# Nanobody substitutions against aminodeoxychorismate lyase

Target, aminodeoxychorismate lyase from the Microgenomates group (possibly a single domain): MELELAAKKAGLTQVEIITLASIIERESKGGKDSPIIAGILLKRWREGWPLQADATVQYALANQRNSMGKDWQEVDWWPTKLTKDDLKINSPYNTYQYKGLPPGPICNPGLASIEAIIYPQETDYWFYLSNSQGKIHYAKTAEEHSENIEKYLK

Starting nanobody: QVQLVETGGGLVQAGGSLRLSCAASGNTLFFNRMGWFRQAPGKQRELVAAIAYYGATNYADSVKGRFTISRDNTKGSVYLQMNSLKPEDTAVYYCAANQFLSSGRIEVYWGRGTQVTVSS

The site included the target's helical residues around Ile18, Arg26 and Tyr59, a loop from Ser67 to Trp78, and loop segments at Pro92–Tyr93 and Pro103–Pro109. Numbering is sequential along each chain, with no antibody scheme applied. All structures and binding outcomes here were computed rather than measured.

## Round 1: A96Y

Binder Ala96, in CDR3, rested against target Trp72. Tyrosine here was predicted to diminish binding and was dropped. It still reached Trp72, but binder Arg33 and Asn98 left that ring and engaged target Asp71, suggesting that the extra bulk crowded its neighbours.

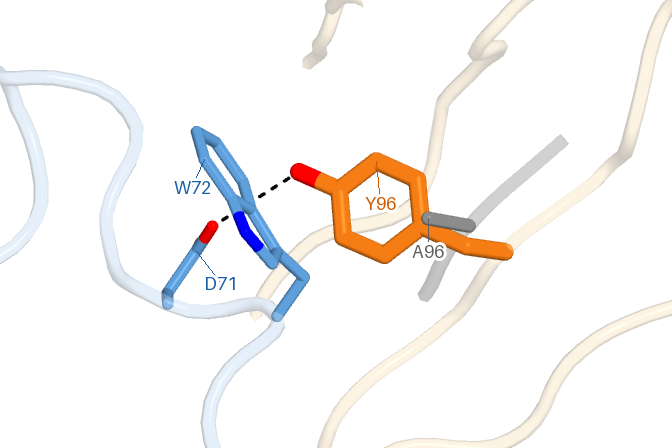
A96Y beside target Asp71 and Trp72, with the old side chain gray, the new one orange and target residues blue. In every panel, a dashed line is a polar contact in that particular model; a bond that most other predictions lack is treated as absent in the text.

## Round 2: G35A

Binder Gly35, in CDR1, only grazed target Trp72. With alanine, computed binding held steady, so glycine stayed. The added methyl packed against Trp72, apparently too small a gain to matter.

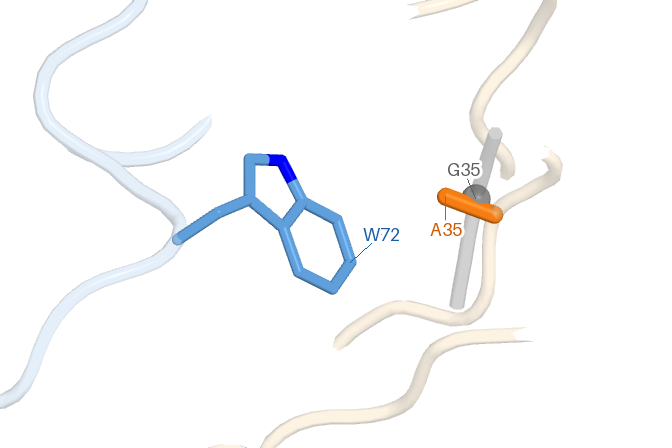
G35A next to target Trp72.

## Round 3: Y54M/L101M

In the binder, CDR2 Tyr54 lay against target Pro92, Tyr93 and Pro103, while CDR3 Leu101 made a backbone hydrogen bond to target Trp77. The pair left predicted binding about the same and was not kept. Met54 retained Tyr93 and Pro103, and Met101 merely brushed target Cys107 and Asn108. A flexible hydrophobic chain may partly stand in for the ring at 54.

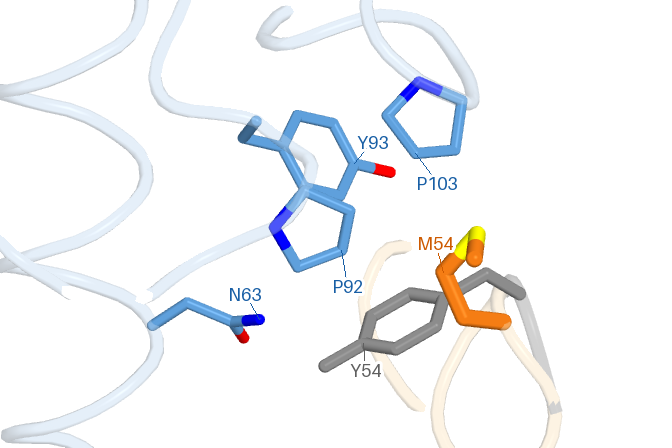
Y54M with target Pro92, Tyr93 and Pro103.

## Round 4: Y59L/G104E

Binder Tyr59, in CDR2, had no lasting target contact, whereas CDR3 Gly104 hydrogen-bonded through its backbone to target Trp77. Little change in binding was predicted, and the starting design remained the current lead. Leu59 also made no steady contact. Glu104 traded the Trp77 bonds for a salt bridge with target Arg26, perhaps an even exchange.

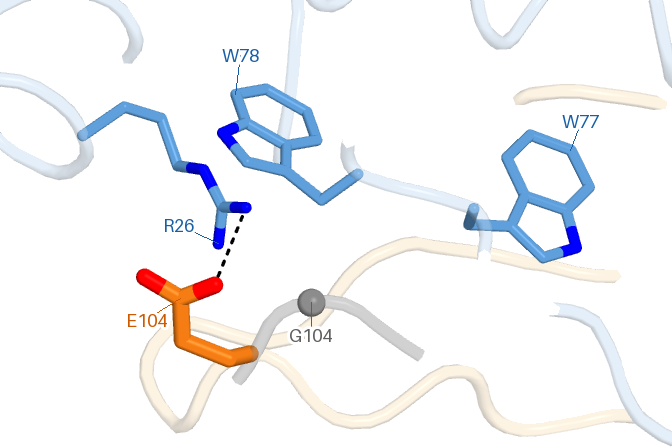
G104E among target Arg26, Trp77 and Trp78.

## Round 5: R33S

Binder Arg33, in CDR1, hydrogen-bonded to target Asn63 and leaned on Ser67 and Trp72. Serine was expected neither to help nor to hurt, and was set aside. It touched the same Ser67 and Trp72 and hydrogen-bonded to Ser67, which suggested that arginine's charge and length contributed little.

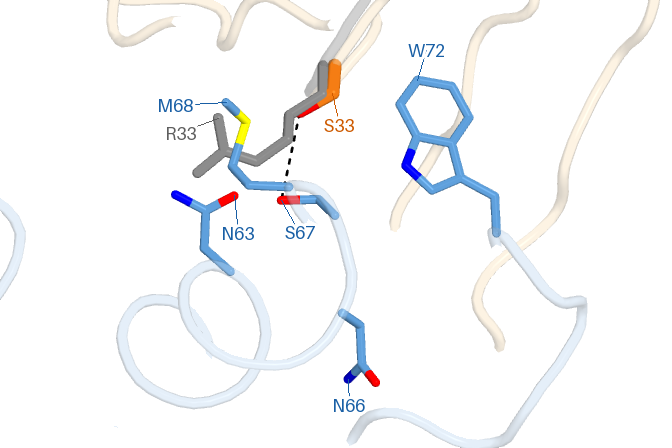
R33S near target Asn63, Ser67 and Trp72.

## Round 6: S103F

Binder Ser103, in CDR3, sat at the fringe of target Arg26 and Trp78. Computed binding hardly moved with phenylalanine, so the current lead stood. The ring only skimmed Arg26 and seemingly found no surface to bury itself against.

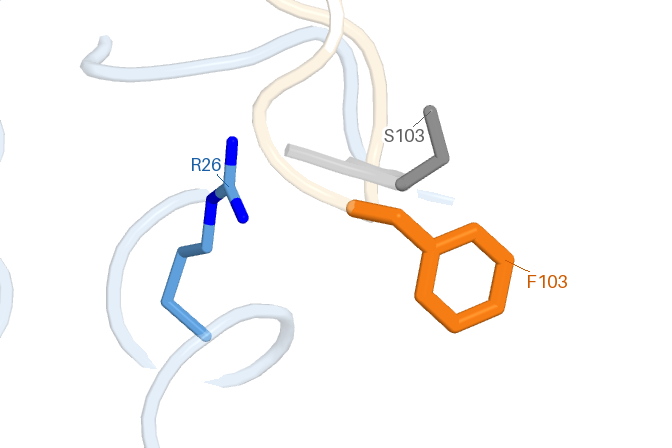
S103F alongside target Arg26.

## Round 7: N32H/G35L

In the binder's CDR1, Asn32 hydrogen-bonded to target Tyr59 and Asn63, and Gly35 lay at the edge of target Trp72. Predicted binding was essentially unchanged, and neither substitution was retained. The pose shifted: His32 kept the Tyr59 bond, lost Asn63 and reached target Trp77, while Leu35 pressed on Trp72. The larger side chains seemed to rearrange the fit without improving it.

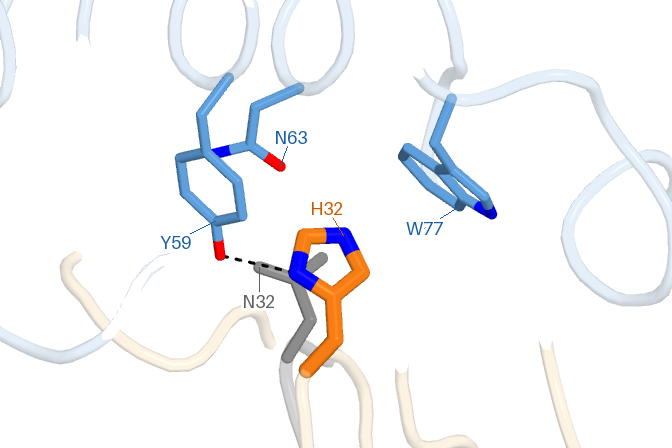
N32H with target Tyr59, Asn63 and Trp77.

## Round 8: Y53F

Binder Tyr53, in CDR2, lay over target Gly104 and Pro105. Removing its hydroxyl was predicted to boost binding, and Y53F became the current lead. Phe53 contacted target Val15, Pro103 and Gly104, while binder Leu29 picked up target Ile18. This largely nonpolar patch probably suited a plain ring better than one carrying a polar group that is costly to bury.

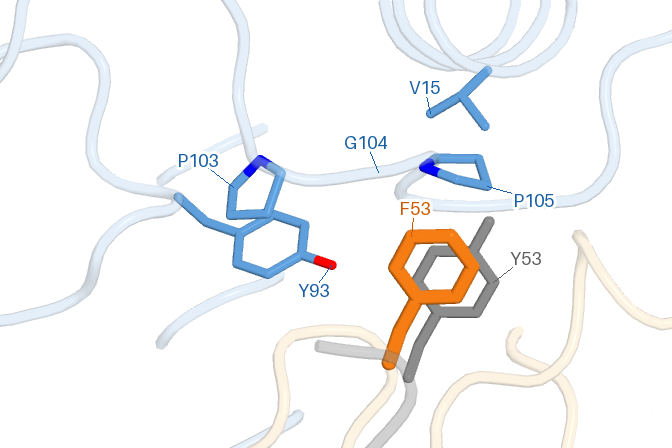
Y53F amid target Val15, Pro103, Gly104 and Pro105.

## Round 9: F100T

Binder Phe100, in CDR3, nestled among target Tyr59, Ala62, Asn63, Asn66 and Trp77. Computed binding went down with threonine, so phenylalanine stayed. Thr100 touched target Cys107 and paired backbones with Asn108, but gave up the ring's packing. It was probably too small to fill this aromatic-lined space.

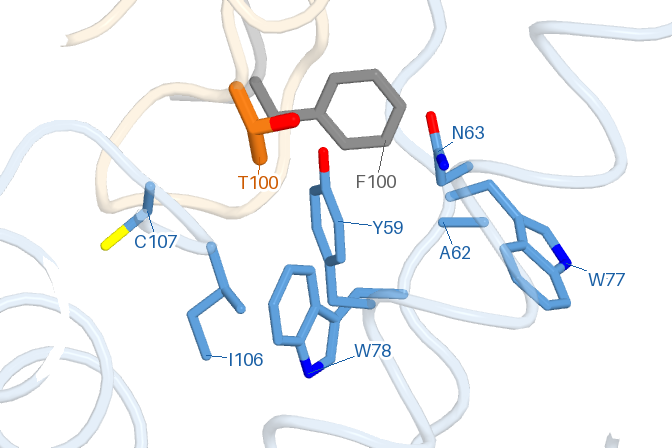
F100T with target Tyr59, Ala62, Asn63, Trp77 and Cys107.

## Round 10: R33Y

Binder Arg33 still bonded to target Asn63 and rested on Ser67 and Trp72. Tyrosine was expected to help, and it joined Y53F in the current lead. Tyr33 lost the Asn63 bond but added target Met68 to its packing against Ser67 and Trp72. A broad ring plausibly covered this loop better than arginine or serine had.

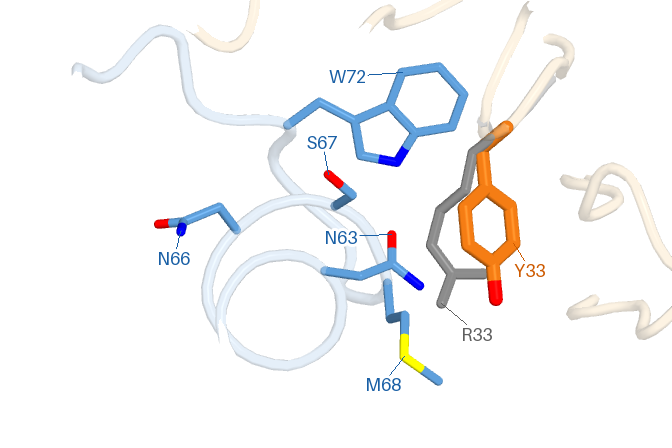
R33Y against target Asn63, Ser67, Met68 and Trp72.

## Round 11: F30T/S103N

Binder Phe30, in CDR1, touched target Pro105 and Cys107 and made a backbone hydrogen bond to Asn108, while binder Ser103 had no stable partner. Computed binding went up, and both substitutions were carried forward. Thr30 fitted against target Ile18, Cys107 and Asn108, and Asn103 lightly brushed target Arg26 and Asp76. Binder Leu29 also reached target Gln14, and Tyr33 reached Gly69. A compact residue at 30 may have let CDR1 settle, but neither substitution was tested alone.

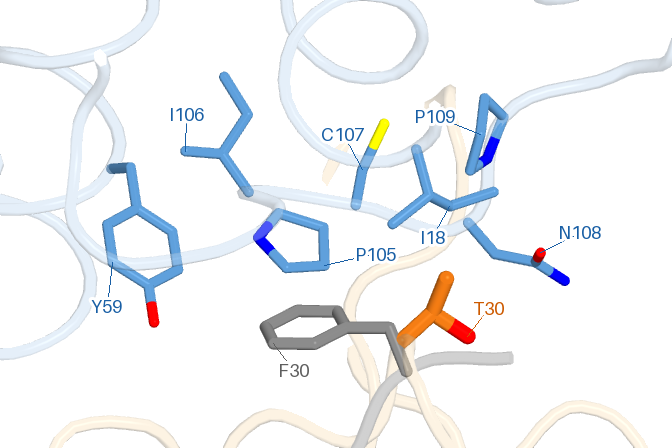
F30T near target Ile18, Pro105, Cys107 and Asn108.

## Round 12: M34S/G104N

Binder Met34, in CDR1, made only glancing contact with target Trp72, and binder Gly104 paired backbones with target Trp77. Together the substitutions were predicted to diminish binding sharply, and both were discarded. Ser34 remained marginal. Asn104 exchanged the Trp77 pairing for a hydrogen bond to target Arg26 and packing on Trp78, while CDR1 lost target Gln14 and Ile18.

The lost pairing was an unlikely sole cause, since it also vanished in rounds 4, 6 and 7 at no evident cost. The residue at 34 usually points into a nanobody's core, so serine may have loosened CDR1, though its effect was not isolated.

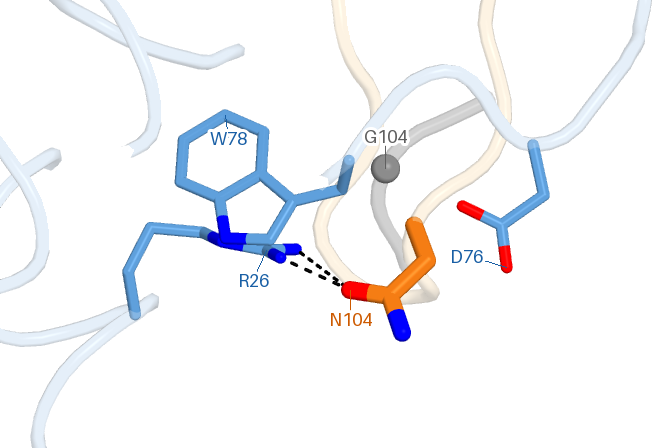
G104N beside target Arg26, Asp76 and Trp78.

## Round 13: Y33L

In the current lead, binder Tyr33 covered target Met68, Gly69 and Trp72 and hydrogen-bonded to the Met68 backbone. Leucine was expected to hurt and was not adopted. It contacted target Trp72 and Trp77 but let go of Met68 and Gly69, so hydrophobicity alone appeared insufficient.

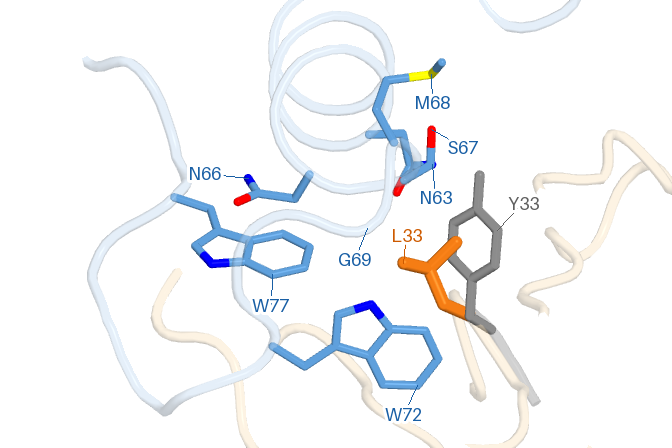
Y33L with target Met68, Gly69, Trp72 and Trp77.

## Round 14: Y33N

Binder Tyr33, with the same contacts to target Met68, Gly69 and Trp72, was changed to asparagine. Computed binding went down, and tyrosine remained. Asn33 hydrogen-bonded to target Asn63 and Ser67 and touched Ser67, Met68 and Trp72, but missed Gly69 and the Met68 backbone bond. Its polar contacts apparently could not replace the ring's reach.

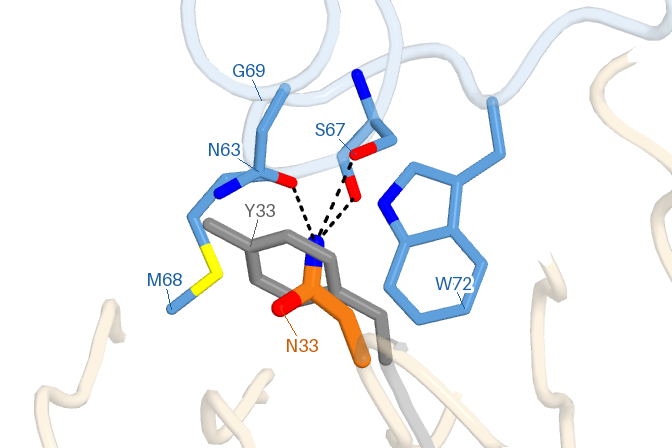
Y33N among target Asn63, Ser67, Met68, Gly69 and Trp72.

## Round 15: F100L

Binder Phe100 was now surrounded by target Tyr59, Ala62, Asn63, Trp77, Trp78 and Cys107, with a backbone bond to Asn108. Leucine brought a large drop in computed binding and was rejected. It kept Tyr59, Trp77 and the backbone bond but lost the rest. Like threonine, it probably could not span the space that the flat ring filled.

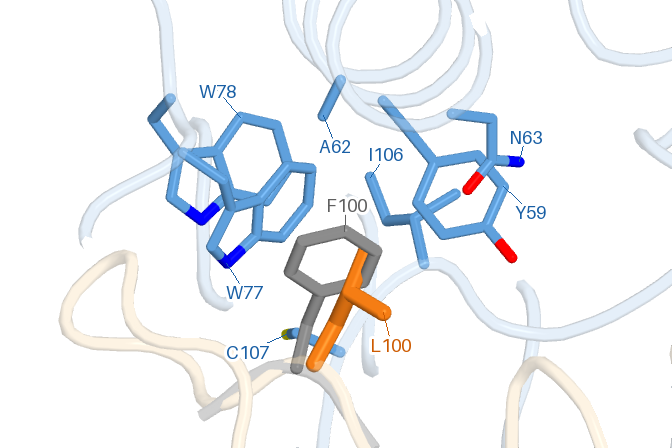
F100L with target Tyr59, Ala62, Asn63, Trp77, Trp78 and Cys107.

## Final design

The best design came from round 11 and carried F30T/R33Y/Y53F/S103N. It was predicted to bind far better than the start, with a confidently modelled interface.

Final nanobody: QVQLVETGGGLVQAGGSLRLSCAASGNTLTFNYMGWFRQAPGKQRELVAAIAFYGATNYADSVKGRFTISRDNTKGSVYLQMNSLKPEDTAVYYCAANQFLSNGRIEVYWGRGTQVTVSS

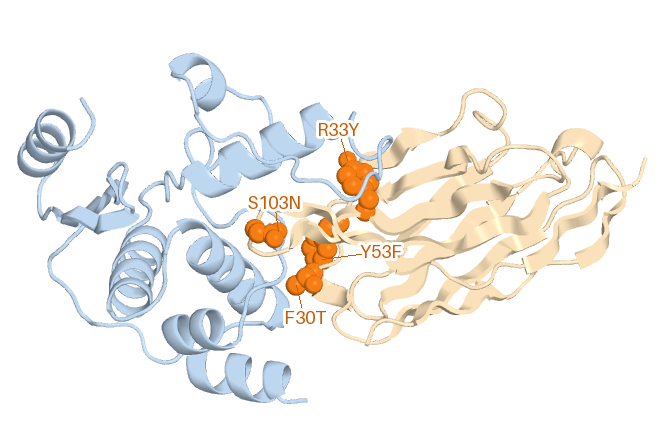
The whole final complex, with the target pale blue, the binder pale orange and side chains that differ from the start as orange spheres.

## What this target wants from a binder

The predictions favored aromatic side chains at three binder positions: phenylalanine at 100, between target Tyr59 and Trp77; tyrosine at 33, across target Met68, Gly69 and Trp72; and phenylalanine at 53, on the nonpolar patch by target Val15 and Pro103. Threonine at 30 with asparagine at 103 was favored as a pair.

In the final model, binder Phe37, Ala96, Asn98 and Val108 also surrounded target Trp72. Binder Asn32 hydrogen-bonded to target Tyr59 and Asn63, and the CDR3 backbone ran along target Glu74 to Trp77.

The predictions argued against shrinking Phe100, replacing Tyr33 with leucine or asparagine, placing a bulky ring at 96, and combining M34S with G104N. Overall, they favored well-fitted packing, while a new salt bridge or added hydrogen bonds did not reliably improve computed binding.